# Substitutions in a nanobody against a CBS domain-containing protein

The target is a CBS domain-containing protein from Acrasis kona.

Target sequence: MTKQISDILKGRSGRKIITLTPNHNLADAVEIMARHNIHHIPIIEADSDKDSPNGRLQGIISDRDLRLHSRSPFDYGPGVRNNNDTMEKAVSDIMNDLNNHTISTIMTKSMVLTLKEDDSIINAIDVMKEADVSAIIITKDKNEIVDIVTRTDIMDVLKSIL

Starting nanobody, numbered sequentially along the chain: DVQLVESGGGLVQAGGSLRVSCAASGRTSSLAAMGWFRQAPGKEREFVAAINWVRGSTYYADSVKGRFTISRDSAKNTVYLQMNSLKPEDTAVYYCAAERANVLNSLDDEGDYYYWGQGTQVTVSS

Modelled complex:
């Protein structure tokens, strides 16, 4: 009767989960988000152990985190002019900044929202609404990552019953 | 922004050994995986072996388990494939591949890798 998160995951078995580590830089996160058309990347420990073959969740980075980190390329003092040289410098400054900061500096650690496979889809909806987030990481014992559930995944379920 | 160069291919007799290398250059500090694929004439490219740079785990196709060993030298940003007990069916162009992000589940799919080398020919005579 009540649908669980595992029901969403069964419908997409074999989907690959893309992760990064805290030591990757922000440019890596931007590249991966663009290449895979994803907006959230789970961050796992760099070191593995036998008890957690998928890796333990350390955090999550989102496109919102990247936007909040980045200054506007036009947020320079008085006298800045909009021309090709100014735009090229602004882009170069952004890329240099992204390459010079690690994910660990801006990733969400203390507010990482997780659920288990046997939690209800309604619980996931409530968490997303209350916390104003569009993704929840699914974990199992010892905080090992299993999957990610997004707002789109939930909308796909809703579409399938209408 | 990552370049991969394979080397070490050549002609070897059946039962022999050969080691191929793949050197990575460019922005390599955040590579998460490197692997080897091969393509024989008229066949689809197939997975051979992979190593996760971050986690250290290794993966092998069933057809090469026990005969091939993948290893890395992090100081040189180089991965090696030691091929022992070679058979004529191992004849192929061997491609090095690399990826920056970690992929859960497995590393045996071409789609897991973004960067590719030009390939090195390995020929095993009977």
């Amino acid at each position: 009767m009540t649908k669980q998160i595992s029901d969403i995951l069964k419908g997409r078995s074999g989907r690959k989960i893309i992760t990064l580590t805290p030591n990757h830089n922000l440019a890596d996160a931007v590249e991966i988000m663009a290449r895979h058309n994803i907006h959230h990347i789970p961050i796992i420990e760099a070191d593995s152990d036998k008890d957690s073959p998928n890796g333990r969740l350390q955090g999550i980075i989102s496109d919102r985190d990247l936007r909040l980190h980045s200054r506007s390329p036009f947020d320079y003092g008085p006298g800045v002019r909009n021309n090709n040289d100014t735009m090229e410098k602004a882009v170069s400054d952004i890329m240099n900044d992204l390459n010079n900061h690690t994910i660990s500096t801006i990733m969400t650690k203390s507010m990482v929202l997780t659920l288990k496979e046997d939690d209800s889809i309604i619980n996931a909806i409530d968490v997303m609404k209350e916390a104003d987030v569009s993704a929840i990481i699914i974990t199992k014992d010892k905080n090992e990552i299993v999957d990610i559930v997004t707002r789109t995944d939930i909308m796909d379920v809703l579409k399938s019953i209408l | 922004d990552v370049q991969l160069v394979e080397s070490g291919g050549g002609l070897v007799q059946a039962g022999g050994s050969l080691r191929v290398s793949c050197a990575a250059s460019g922005r390599t500090s955040s590579l998460a995986a490197m692997g080897w694929f091969r393509q024989a004439p008229g066949k689809e490219r197939e997975f051979v072996a992979a190593i996760n740079w971050v986690r250290g785990s290794t993966y092998y196709a069933d057809s090469v388990k026990g005969r091939f060993t993948i290893s890395r030298d992090s100081a040189k940003n180089t991965v090696y494939l030691q091929m022992n007990s070679l058979k004529p069916e191992d004849t192929a162009v061997y491609y090095c591949a690399a990826e920056r992000a970690n992929v859960l589940n497995s590393l045996d799919d071409e789609g897991d890798y973004y960067y590719w080398g030009q390939g090195t020919q390995v020929t095993v005579s009977s």

Every structure and binding outcome here is computed rather than measured.

## 1. Positions 109 and 112

Problem: In the nanobody's CDR3, Asp109 and Asp112 both form salt bridges with target Lys16. What follows from Asp109→Phe with Asp112→Glu?

Solution: The variant is predicted to bind far more weakly, and the starting design remains the incumbent. No reliable pose emerges. Removing one charge and lengthening the other side chain may disrupt the pairing with the lysine.

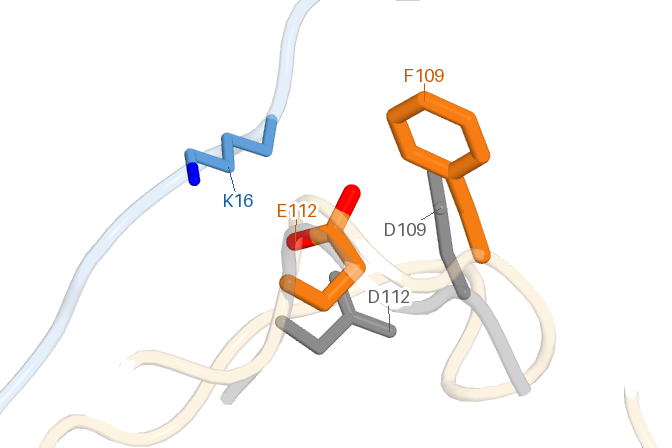
Asp109→Phe and Asp112→Glu by target Lys16, with old side chains gray, new ones orange and target residues blue. Here and below, any dashes link polar atoms that lie close in one sampled model; a bond that most other predictions lack is treated as absent in the text.

## 2. Position 114

Problem: CDR3 Tyr114 rests against target Arg35. What does Tyr114→Phe do?

Solution: Predicted binding is about unchanged, so the incumbent stays. Phenylalanine also rests on Arg35, suggesting that the hydroxyl adds little.

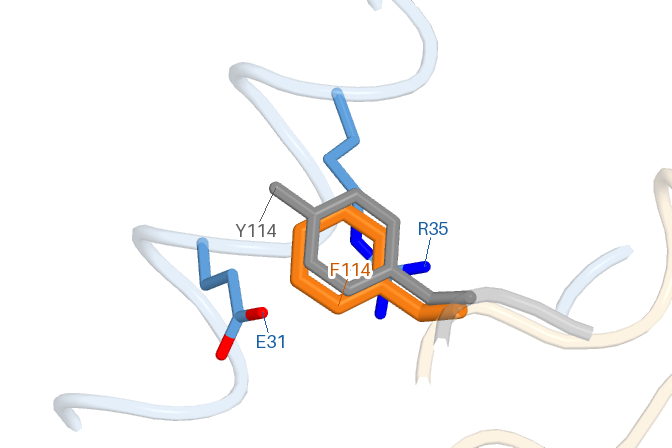
Tyr114→Phe near target Glu31 and Arg35.

## 3. Positions 101 and 114

Problem: CDR3 Ala101 touches target Ile32, and Tyr114 touches target Arg35. How do Ala101→Val and Tyr114→Trp fare together?

Solution: The pair is expected to hurt badly and is dropped. The binder's placement becomes uncertain. Either larger side chain could crowd the target helix.

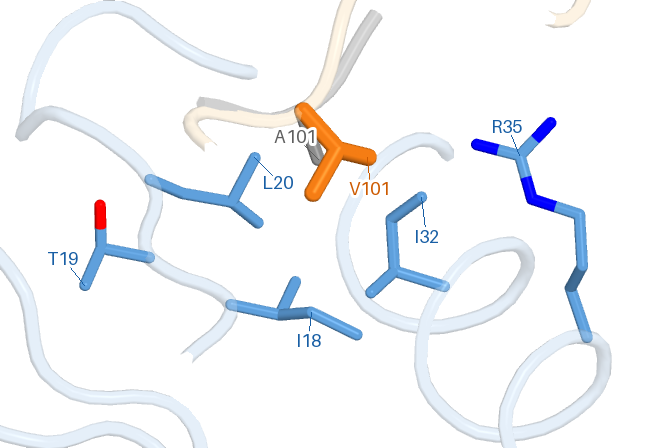
Ala101→Val among target Ile18, Leu20, Ile32 and Arg35.

## 4. Positions 100, 102 and 115

Problem: In CDR3, Arg100 contacts target His24 and forms a salt bridge with target Asp28, Asn102 hydrogen-bonds to target Thr19, and Tyr115 grazes target Glu31. What about Arg100→Gly, Asn102→Gly and Tyr115→Phe?

Solution: This variant scores far below the incumbent and is discarded. Its pose is unresolved. Two glycines remove polar side chains and may loosen the loop, though no substitution is tested alone.

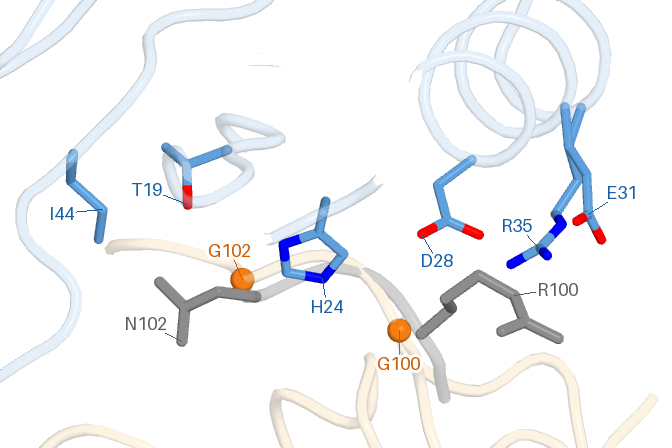
Arg100→Gly and Asn102→Gly near target Thr19, His24 and Asp28.

## 5. Position 112

Problem: Asp112 lies against target Lys16 and pairs with its charge. What is the effect of Asp112→Ala?

Solution: Much weaker binding is predicted, and the incumbent holds. No dependable complex is modelled. A methyl group cannot accept a hydrogen bond, so the lysine probably loses an important polar partner.

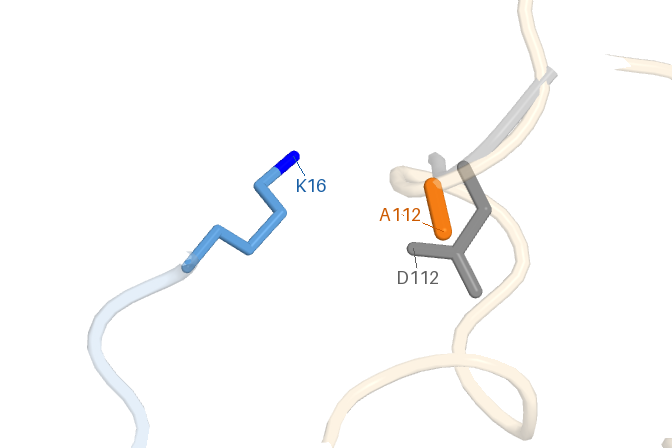
Asp112→Ala beside target Lys16.

## 6. Positions 55 and 104

Problem: CDR2 Arg55 hydrogen-bonds to the backbone of target Ser52. CDR3 Leu104 pairs backbones with target Ile17 and touches target Ile17, Thr19, Asn54 and Ile145. What happens with Arg55→Gly and Leu104→Ile?

Solution: The variant is predicted to bind more tightly and becomes the incumbent. Gly55 only brushes target Pro53. Ile104 keeps leucine's contacts except Thr19, and binder Arg100 stops packing against target Asp28. Glycine may relieve strain, or isoleucine may suit the strand-like backbone, but the credit cannot be divided.

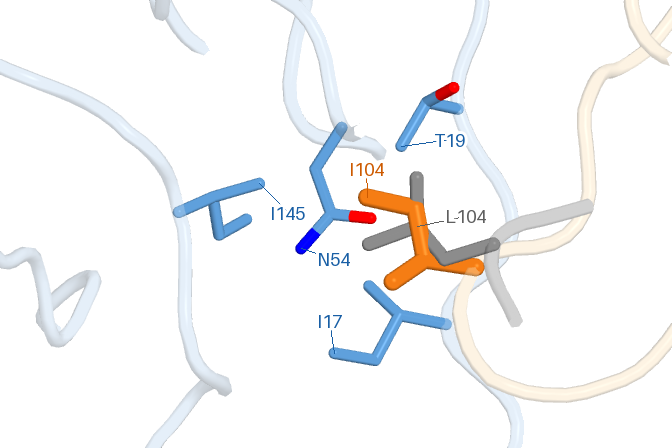
Leu104→Ile among target Ile17, Thr19, Asn54 and Ile145.

## 7. Positions 59, 108 and 114

Problem: CDR2 Tyr59 and CDR3 Asp108 make no lasting target contact, while Tyr114 leans on target Arg35. What comes of Tyr59→Asn, Asp108→Tyr and Tyr114→Phe?

Solution: Together they are expected to help, and all three are carried forward. Asn59 and Tyr108 also lack stable contacts, Phe114 stays on Arg35, and binder Asn102 now touches target Ile44. Tyr114→Phe alone was neutral earlier, hinting at an indirect effect of the others, but the contacts offer no clear explanation.

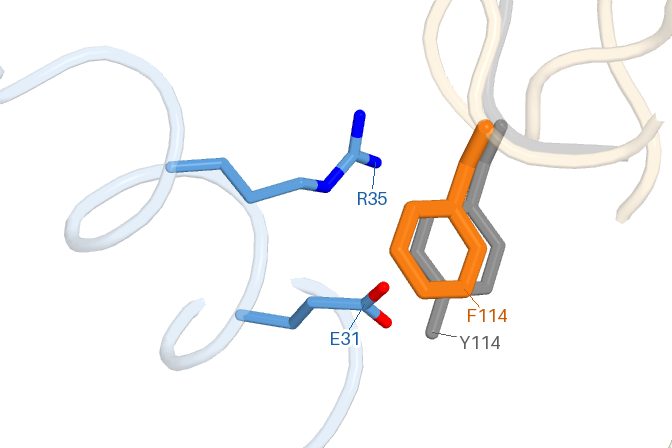
Tyr114→Phe beside target Glu31 and Arg35.

## 8. Position 106

Problem: CDR3 Ser106 sits against target Lys16. How does Ser106→Gln compare?

Solution: It is predicted to bind worse, so serine stays. Glutamine still touches Lys16, and the contacts leave the drop unexplained. Its extra length may be awkward here.

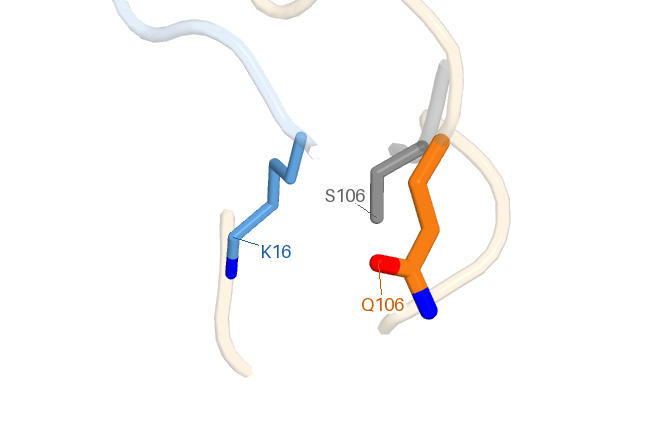
Ser106→Gln next to target Lys16.

## 9. Position 103

Problem: CDR3 Val103 also touches target Lys16. What does Val103→Thr change?

Solution: The variant scores level with the incumbent and is not adopted. Threonine keeps the contact, and binder Asn102 gains a hydrogen bond to target Thr19. Threonine's similar branched shape probably lets it stand in for valine.

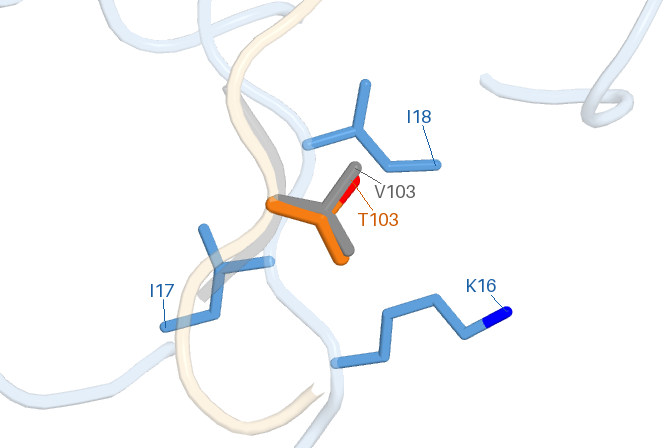
Val103→Thr by target Lys16, Ile17 and Ile18.

## 10. Position 104

Problem: Ile104 pairs backbones with target Ile17 and nestles against target Ile17, Asn54 and Ile145. What does Ile104→Tyr bring?

Solution: The substitution is expected to hurt and is set aside. Tyrosine keeps the backbone pairing, reaches target Thr19 and hydrogen-bonds to the backbone of target Asn54. However, it leaves Ile145, and binder Asn102 loses target Ile44. Compact aliphatic packing seems worth more than the added bond.

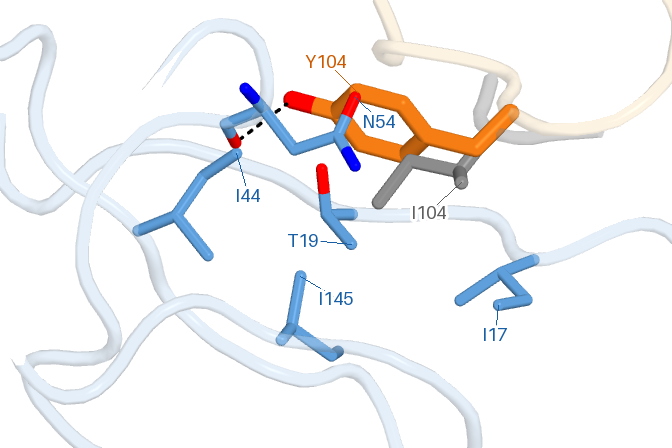
Ile104→Tyr among target Ile17, Thr19, Asn54 and Ile145.

## 11. Position 104

Problem: With Ile104 still against target Ile17, Asn54 and Ile145, what is the result of Ile104→Glu?

Solution: Predicted binding falls sharply, and isoleucine is retained. The variant has no trustworthy pose. A carboxylate between two target isoleucines would probably shed water without finding a compensating charge.

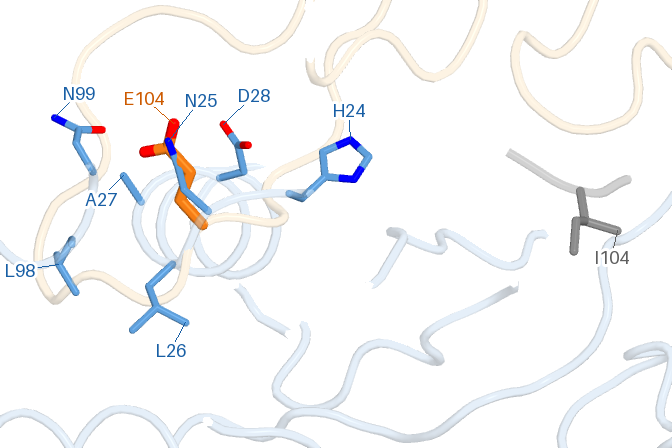
Ile104→Glu, with the variant laid onto the earlier design's pose and target residues including His24, Leu26 and Asp28 drawn.

## 12. Position 112

Problem: Asp112 holds a salt bridge with target Lys16. How does Asp112→Asn fare?

Solution: It scores above the incumbent and replaces it. Asparagine hydrogen-bonds to Lys16 and touches both it and target His36. Binder Val103 leaves Lys16, while in CDR2 Val54 reaches target Ser48 and Ser57 hydrogen-bonds to the backbone of target Pro53. Given the alanine result, position 112 appears to need a polar group, but not necessarily a charge.

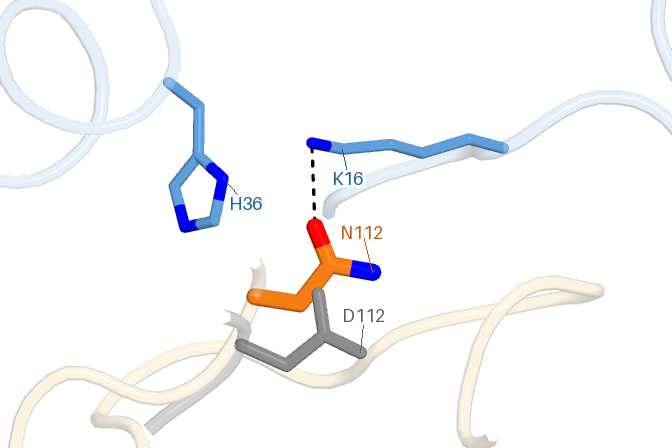
Asp112→Asn with target Lys16 and His36.

## 13. Positions 32 and 105

Problem: CDR1 Ala32 skims target His24. CDR3 Asn105 lies against target Gly14 and Arg15 and hydrogen-bonds to the backbones of target Arg15 and Val146. What follows from Ala32→Leu with Asn105→Gly?

Solution: The pair is predicted to bind far worse and is not kept. Leu32 meets target Thr21 and His24, but Gly105 holds no steady contact. Binder residues 100, 102 and 103 gain contacts, while the links from CDR2 Val54 to target Ser48 and Ser57 to target Pro53 vanish. Losing the asparagine's bonds is a plausible cause, although leucine could also shift the binder.

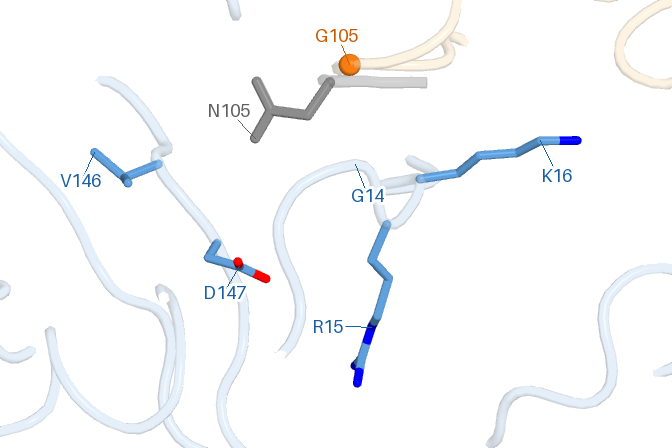
Asn105→Gly near target Gly14, Arg15 and Val146.

## 14. Positions 57, 101 and 102

Problem: Binder Ser57 hydrogen-bonds to target Pro53, Ala101 touches target Ile32, and Asn102 pairs backbones with target Thr19 and touches target Ile44. What do Ser57→Leu, Ala101→Leu and Asn102→Arg do?

Solution: The variant scores far below the incumbent, which stands. No convincing arrangement is found. All three side chains grow, so crowding is plausible, but the responsible position is unknown.

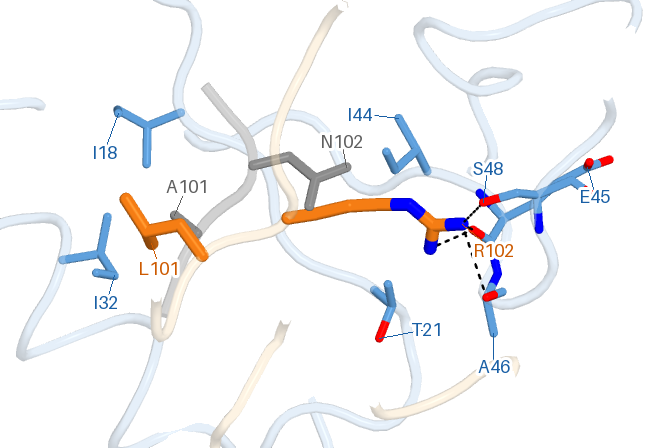
Ala101→Leu and Asn102→Arg near target Ile18, Ile32 and Ile44.

## 15. Position 55

Problem: Binder Gly55 now shares a backbone hydrogen bond with target Ser48. What happens with Gly55→Arg, which restores the starting residue?

Solution: Far weaker binding is predicted, so glycine stays. Arginine forms a salt bridge with target Glu45 and bonds to the backbones of target Glu45 and Asp47, and binder Arg100 and Asn102 gain contacts. Yet the Ser48 bond disappears, binder Val54 leaves target Ile44, and Ser57 loses its bonds to target Pro53. Glycine probably lets CDR2 approach closely enough for backbone pairing.

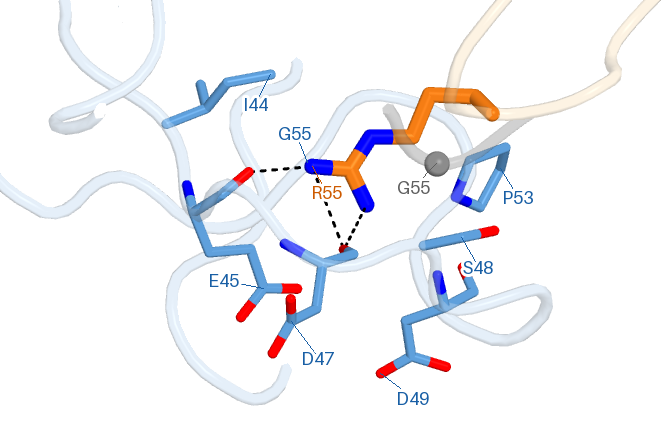
Gly55→Arg near target Glu45, Asp47, Ser48 and Pro53.

## What the target wants

The best design is the variant from trial 12, carrying Arg55→Gly, Tyr59→Asn, Leu104→Ile, Asp108→Tyr, Asp112→Asn and Tyr114→Phe. It is predicted to bind far better than the start, with a confidently modelled interface.

Final sequence: DVQLVESGGGLVQAGGSLRVSCAASGRTSSLAAMGWFRQAPGKEREFVAAINWVGGSTNYADSVKGRFTISRDSAKNTVYLQMNSLKPEDTAVYYCAAERANVINSLYDEGNYFYWGQGTQVTVSS

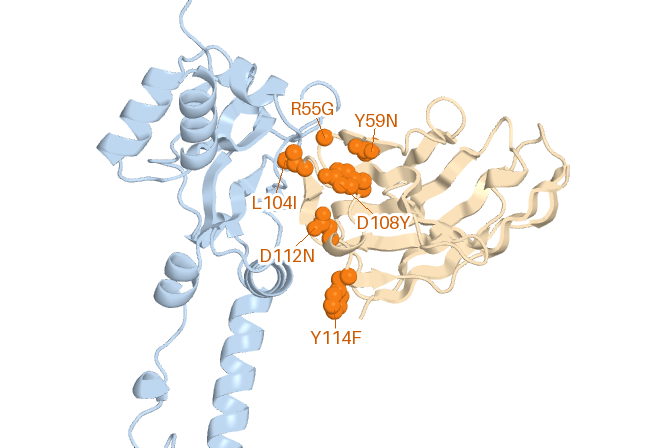
The final complex, with the target pale blue, the binder pale orange and side chains that differ from the start as orange spheres.

The predictions favor a CDR3 that pairs backbones with target Thr19 and Ile17 through binder positions 102 and 104, with a compact aliphatic side chain at 104 against target Ile145. Around target Lys16, they favor serine at 106 and a short polar side chain at 112, preferably asparagine. Valine or threonine serves at 103, and phenylalanine or tyrosine at 114.

In CDR2, the preferred model has Gly55 and Ser57 bonding to the backbones of target Ser48 and Pro53. It also retains salt bridges from binder Arg27, Glu99 and Arg100 to the target helix bearing Asp28, Glu31 and Arg35.

The predictions disfavor tyrosine or glutamate at 104, glutamine at 106, alanine at 112 and arginine at 55. Enlarging Ala101 or replacing Asn102 or Asn105 also looks risky, though that evidence comes only from combined substitutions.